Tuning a nanobody against a lipoprotein

A lone tryptophan sat on one strand of the target site, in a patch that also held methionines, isoleucines, alanines and a few acidic side chains. The target was a protein identified simply as Lipoprotein, and the binder was a nanobody. Everything said here about structures, binding and rankings came from computational predictions, with nothing measured.

The target sequence: MTEPLTTDQERAELLAHGQSRAAGLAIDPLPVVRLFTPDAHATWLLASLDPADGDTAWGVMDVGIGMPELGQIKLSDLASIVGPNKQPVMRDRYFKAVRPLSEYLRLAQENGSIVD

The starting nanobody: EVQLVESGGGLVQPGGSLTLSCAASGFSVSNANTAWYRQAPGKKRELVAFIISDGFWWYMDSVKGRFTISRDNAKNSVYLQMNSLRAEDTAVYYCAARDALTGQVSWGQGTLVTVSS

A model of the two together, with the target as the first chain:
């Protein structure tokens, strides 16, 4: 059984940020959840979900090639990954945001990868 | 010496297909994250697709269902199959990779794709 990518509490927070963003509020939210590949250097810091579909997440995407960037990715796409090793994208159970998303992005771009 | 060499670009009509190749030397694509980027004239470079070492892949929304990224470990290469090409796909396409063992990031020199009647 694959562990869910977000807890119910995380999902609710992502949607709340998504509602604010859809309403045109200029928020700089803390990222809510960190997702990562088990043995590769791909990491996603997600801050909101689009309330229209409940699936399109927004945040910092770091695919491990030195160009972290702000972007969108569907949770359903991340959840559907069954790689050759059959290991899924995983949720960081201990992630606690210490910076707003904009600061994580700035530091990631300076470093070439998401910093802790 | 670490190198990435793209090939397969060219002129194609709308609705046509091309296969881009990214041949790696100096490291194994099986231990690397590899991405295709593109840069159209006057635009910023944008991420098109990636495949990471454990096989996870992703595509930007505008190319989903039309482009396929794949990896051939025996040929040490990554491919971008581009179908149903549109004028907005016209760009220089770049392959980039990060070797997970060394952390080295490499970029190819690019291959031009022109989609035009």
């Amino acid at each position: 059984m694959t562990e869910p990518l977000t807890t119910d509490q995380e999902r609710a927070e992502l949607l709340a940020h998504g509602q604010s963003r859809a309403a045109g509020l200029a928020i700089d939210p803390l990222p809510v959840v960190r997702l990562f590949t088990p043995d590769a250097h791909a990491t996603w810091l997600l801050a909101s979900l689009d309330p229209a579909d409940g699936d399109t997440a927004w945040g910092v995407m770091d695919v491990g090639i030195g160009m972290p960037e702000l972007g969108q990715i569907k949770l359903s796409d991340l959840a559907s990954i069954v790689g050759p090793n059959k290991q899924p994208v995983m949720r960081d159970r201990y992630f606690k945001a210490v910076r707003p998303l904009s600061e994580y992005l700035r530091l990631a771009q300076e470093n070439g990868s998401i910093v802790d | 010496e670490v190198q990435l060499v793209e090939s397969g670009g060219g002129l194609v009509q709308p609705g046509g297909s091309l296969t881009l190749s990214c041949a790696a030397s100096g490291f194994s694509v099986s231990n690397a994250n590899t991405a295709w980027y593109r840069q159209a004239p006057g635009k910023k470079r944008e991420l098109v697709a990636f495949i990471i070492s454990d096989g996870f892949w992703w595509y930007m929304d505008s190319v989903k269902g039309r482009f396929t990224i794949s990896r051939d470990n025996a040929k040490n290469s990554v491919y971008l199959q581009m179908n149903s090409l549109r004028a907005e796909d016209t760009a220089v396409y770049y392959c980039a990779a990060r070797d997970a063992l060394t952390g080295q990031v490499s970029w190819g020199q690019g291959t031009l794709v022109t989609v035009s009647s």

Residue numbers run sequentially along each chain and follow no antibody scheme. At the start, the nanobody's CDR2 lay against target residues including A40, M61, V63, I73 and I81, while its framework and CDR3 met the target loop carrying I65 and M67. Each mutant was built from the best design so far, the incumbent, and ranked against it.

The first mutant combined F50->H and F56->S in CDR2, where F50 had rested on the target's V63 and F56 on its I81. It ranked worse. No reliable pose emerged, so the new contacts were unknown. Trading two oily rings for polar groups plausibly cost hydrophobic contact, but the blame could not be divided between them.

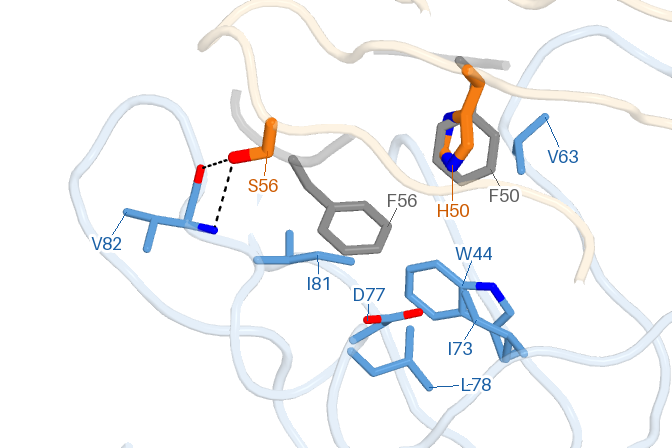
F50->H and F56->S near target V63, I73 and I81, with old side chains in gray, new ones in orange and target residues in blue. Only one of the repeated predictions is pictured each time, with dashes for its possible hydrogen bonds; the text counts only contacts that most of the models share.

F56->W, made alone, enlarged the ring that touched the target's I81. This mutant also ranked worse, and it could not be placed on the target with confidence. The bigger indole may have been an awkward fit, though there were no contacts to confirm that.

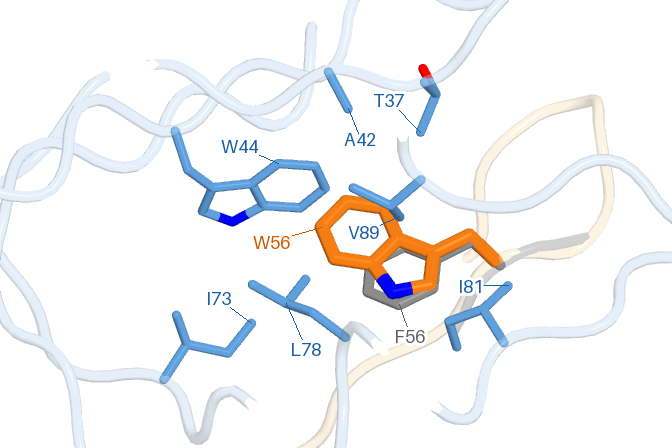
F56->W, laid onto the earlier design's pose, with target W44, I73, L78 and I81.

Further along CDR2, W58->Q replaced a tryptophan lying across the target's M61 and I73 with a slimmer, polar side chain. The mutant ranked better and became the incumbent. Q58 kept the contact with I73, the binder's F50 and M60 took over M61, and its L47 gained a backbone hydrogen bond with target E69. A salt bridge from binder K64 to target D77 disappeared. Removing the bulky ring probably let the neighboring residues settle closer.

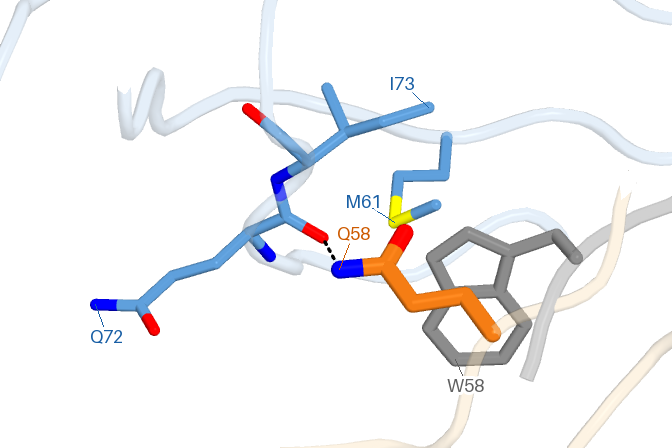
W58->Q beside target M61, Q72 and I73.

In CDR1, N33->R changed an asparagine that hydrogen-bonded to the backbone of target V63. The result ranked far worse and gave no trustworthy pose. A short amide suits a close approach to a backbone, and arginine was probably too long to do the same job.

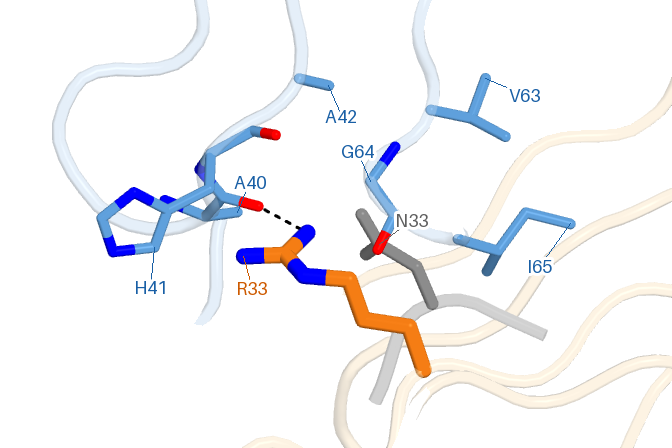
N33->R with target A40, H41, V63 and G64.

Next came I52->L and D54->I, both in CDR2. In the incumbent, I52 only grazed the target's T37, A42, W44 and I81, while D54 touched I81 and sat near another negative charge, target D39. The pair ranked better, and both substitutions were carried forward. L52 settled on target A40 and A42, and I54 reached T37, A40, I81, G83 and P84. Swapping charge repulsion for nonpolar contact was a likely benefit, although neither substitution was tested alone.

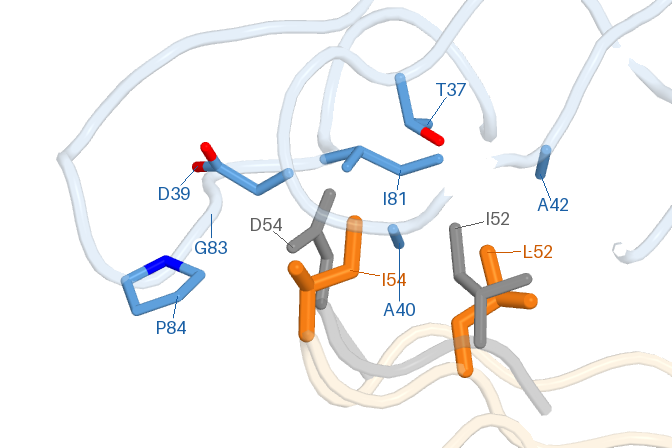
I52->L and D54->I among target T37, D39, A40, A42 and I81.

The same positions then received L52->F and I54->E, replacing the leucine on the target's two alanines and the isoleucine that spanned its A40 and I81 region. This combination ranked worse. F52 touched target T37, A42 and V63, and E54 lay against K86 but put an acid near D39 again. The binder's K64 regained its salt bridge, while F50 lost target M61 and F56 lost target I73. Renewed repulsion, extra bulk or both could have been responsible.

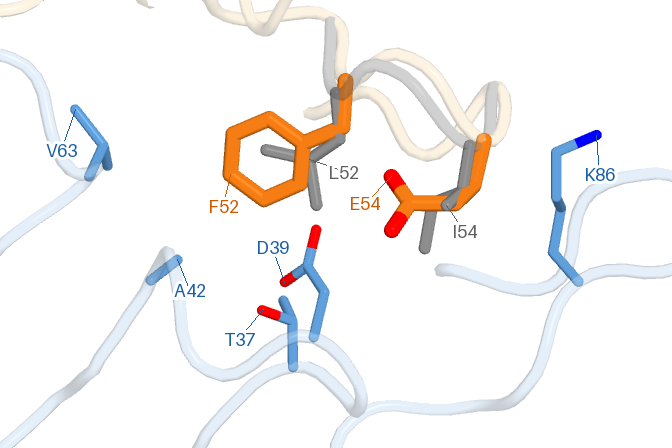
L52->F and I54->E, with the old binder laid onto the new pose, near target D39, A42, V63 and K86.

L52->M exchanged the branched leucine on target A40 and A42 for an unbranched side chain of similar size. It ranked far worse. With no dependable pose, contacts could not explain so large a drop, although leucine's shape may have mattered more than its greasiness alone.

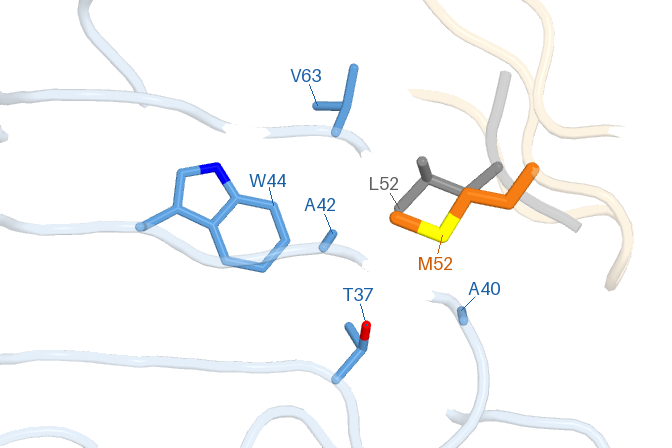
L52->M facing target T37, A40, A42 and W44.

A CDR3 mutant paired R98->T with V105->Y. R98 had leaned on the target's H41 and G64, and V105 on its I65. Against the incumbent, the mutant ranked far worse. T98 touched G64 and hydrogen-bonded to its backbone, and Y105 covered target I65 and G66. Farther away, binder I54 lost target A40 and binder M60 lost target M61. The local gains may have come at the expense of the overall seating, with neither substitution separately implicated.

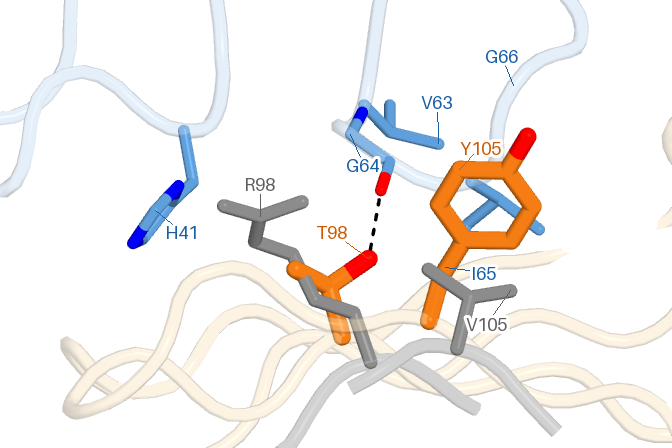
R98->T and V105->Y alongside target H41, G64, I65 and G66.

L52->W put the largest side chain where leucine had met target A40 and A42. The design ranked far worse. W52 kept those contacts, added target T37, W44, V63 and I81, and hydrogen-bonded to the V63 backbone. Meanwhile, the binder's N33 shifted its hydrogen bond from V63 to G64, and framework residues Y37 and R45 lost target I65 and M67, respectively. The ring seemed to win its contacts by disturbing the rest of the interface.

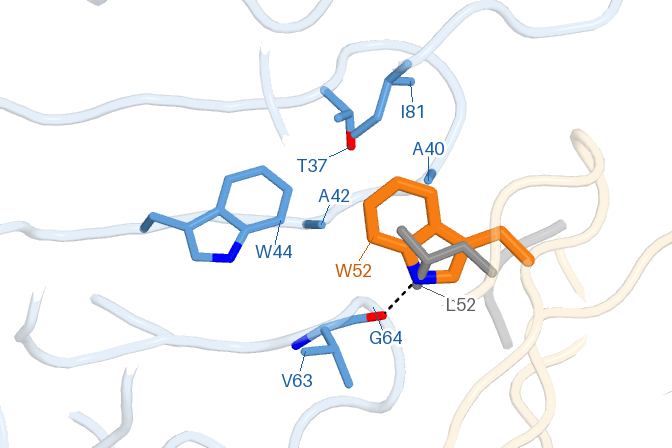
L52->W amid target A40, A42, W44, V63 and I81.

W57->P altered a CDR2 residue that had no lasting contact with the target. This mutant ranked far better and took over as the incumbent. Proline made no lasting contact either, but the neighboring F56 now reached the target's tryptophan, W44, and binder R98 gained a hydrogen bond to the backbone of target G64. The effect was presumably indirect: proline restricts the backbone, and it may have held CDR2 in a shape that presented F56 well.

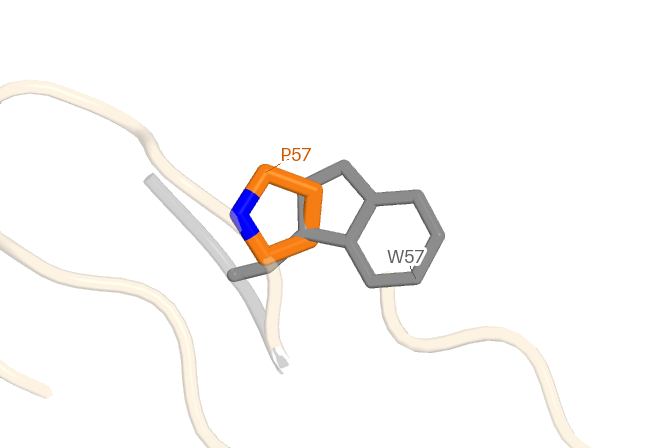
W57->P, with no target residue close enough to be drawn.

S53->M lengthened a CDR2 serine that only brushed the target's D39 and A40. The ranking was essentially unchanged, so the serine stayed. M53 did rest against A40, but that extra contact apparently added little.

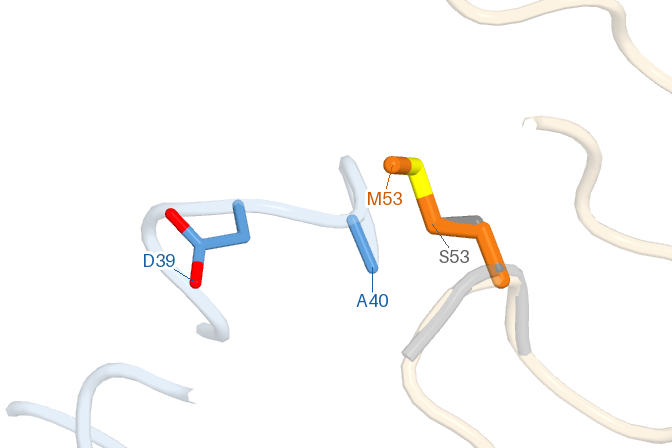
S53->M next to target D39 and A40.

Another mutant joined S53->G to I54->P. Beside the lightly engaged serine, I54 had been touching target A40 and I81 and making a backbone hydrogen bond with K86. Together the substitutions ranked far worse. G53 had no persistent contact, P54 touched only target P84, and the binder's F56 came away from W44. Glycine loosens a backbone and proline constrains it, so either could have reshaped the loop.

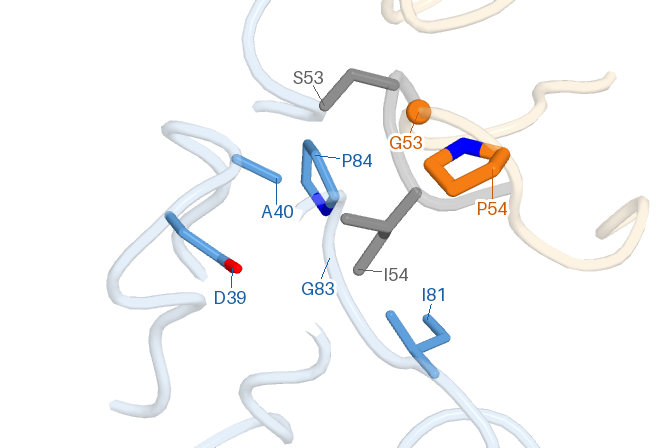
S53->G and I54->P near target D39, A40, I81 and P84.

F56->A removed a ring that by now nestled among the target's W44, I73, D77, L78 and I81. The trimmed mutant ranked far worse. Alanine reached only I81, and the hydrogen bonds from binder I54, Q58 and R98 to target K86, D77 and G64 were lost. The ring probably both filled this pocket and steadied the interface around it.

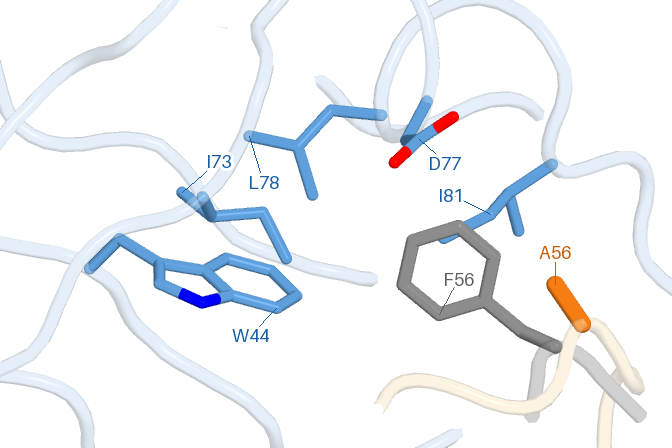
F56->A with target W44, I73, D77, L78 and I81.

Back in CDR1, N33->F replaced the amide that now hydrogen-bonded to the target backbone at both A40 and V63. It too ranked far worse, and no convincing complex was predicted. Phenylalanine's side chain could not have made those bonds. Taken with the arginine mutant, this suggested a need for something both small and polar.

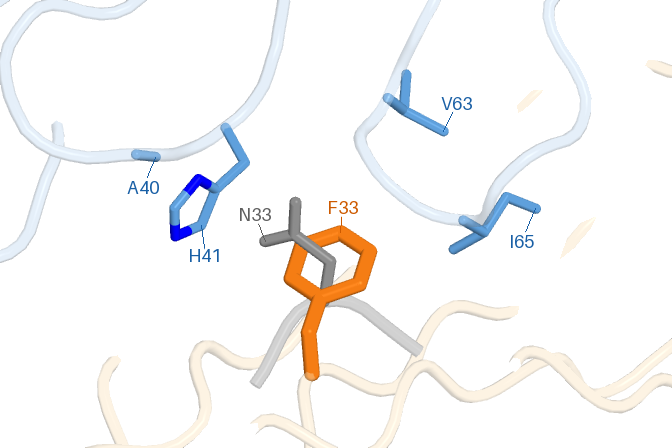
N33->F beside target A40, H41, V63 and I65.

F56->W was then tried in the current background, where the phenylalanine touched target W44, I73, D77, L78 and I81. Here it ranked far worse. The indole retained all those neighbors and added a hydrogen bond to the D77 backbone, but the binder's L47, Q58 and R98 lost their hydrogen bonds to the target. Making room for the larger ring likely nudged the nanobody out of position.

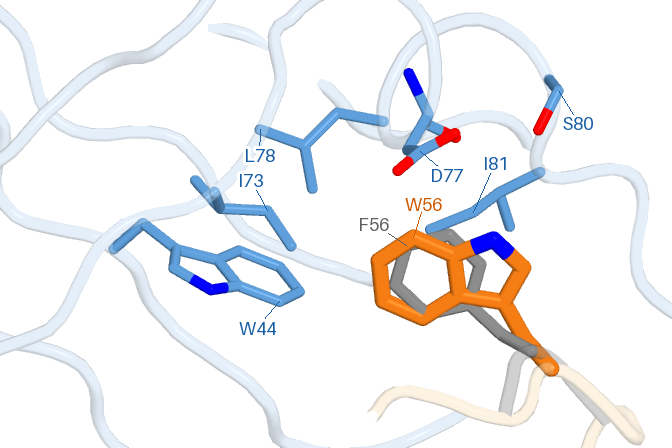
F56->W among target W44, I73, D77, L78 and I81.

F56->Y added just a hydroxyl to the ring in that same pocket beside target W44. Even so, the mutant ranked far worse. Y56 held on to target I73, D77 and I81 but not W44 or L78, and binder I54 and Q58 lost their hydrogen bonds. Burying a hydroxyl without a partner is costly, which may have kept the ring from seating fully.

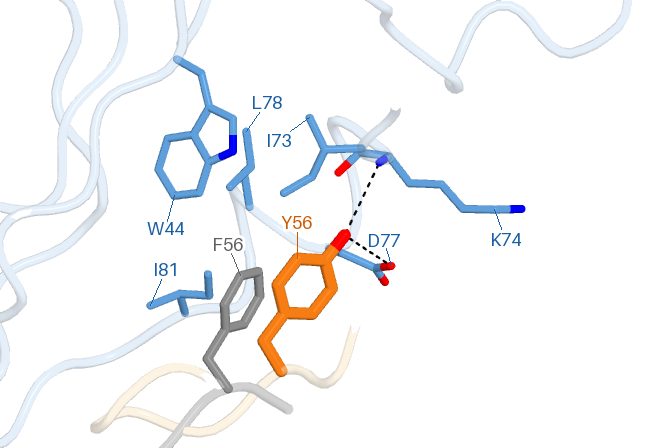
F56->Y near target W44, I73, D77, L78 and I81.

F56->K put a flexible, positively charged side chain in place of the ring, whose mostly nonpolar contacts also included the acidic target D77. This substitution ranked far worse as well. K56 formed no salt bridge with D77, and it traded the pocket contacts for a hydrogen bond to target S80. The pocket appeared to favor a nonpolar ring despite the nearby acid.

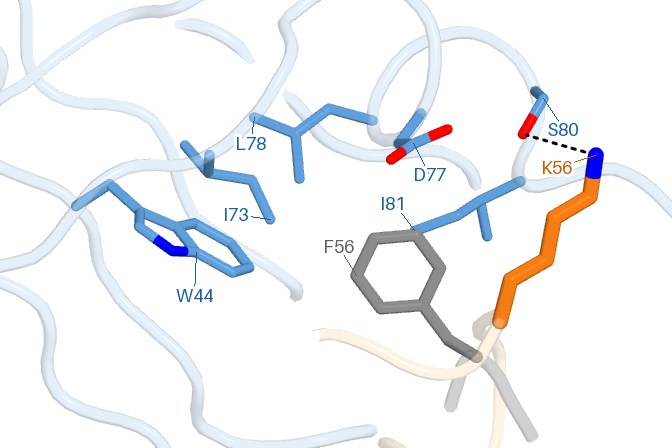
F56->K with target W44, D77, S80 and I81.

The best design overall carried I52->L, D54->I, W57->P and W58->Q, all in CDR2. It ranked far better than the start, and its interface was predicted with confidence.

Its sequence: EVQLVESGGGLVQPGGSLTLSCAASGFSVSNANTAWYRQAPGKKRELVAFILSIGFPQYMDSVKGRFTISRDNAKNSVYLQMNSLRAEDTAVYYCAARDALTGQVSWGQGTLVTVSS

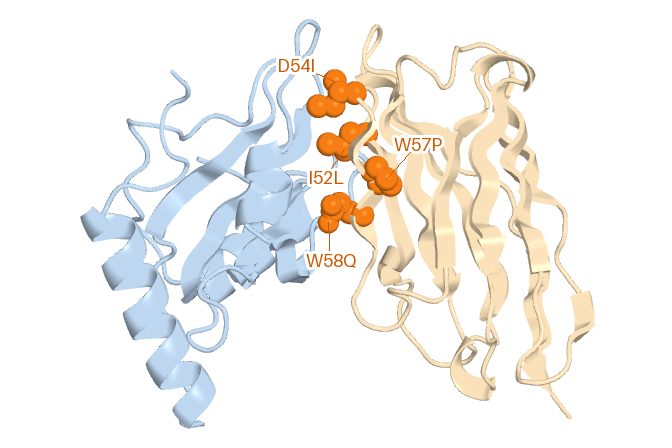
The final complex, with the target in pale blue, the binder in pale orange and the side chains that differ from the start as orange spheres.

For this target, the predictions favored a binder with closely fitted nonpolar side chains in CDR2. Position 56 called for phenylalanine, set against the target's W44, I73, L78 and I81, and smaller, larger, hydroxylated and charged replacements all ranked worse. Leucine suited position 52, over target A40 and A42, far better than methionine or tryptophan did. Isoleucine at 54 was part of the preferred combination, though it was only ever changed together with another residue. Proline at 57 seemed to support the loop without touching the target, and glutamine was preferred to tryptophan at 58.

Around that core, the models favored a small polar asparagine at binder position 33 to bond with the target backbone. The binder's F50 and M60 covered target M61, R98 met G64, and Y37, V105 and W107 gathered around the loop bearing I65 and M67, although these positions were varied only in pairs or not at all. The predictions argued against extra bulk at 33, 52 and 56 and, more tentatively, against an acid at 54 near the target's D39 or a glycine-proline pair at 53 and 54. Added local contacts were a poor guide to predicted binding when they came with the loss of established ones elsewhere.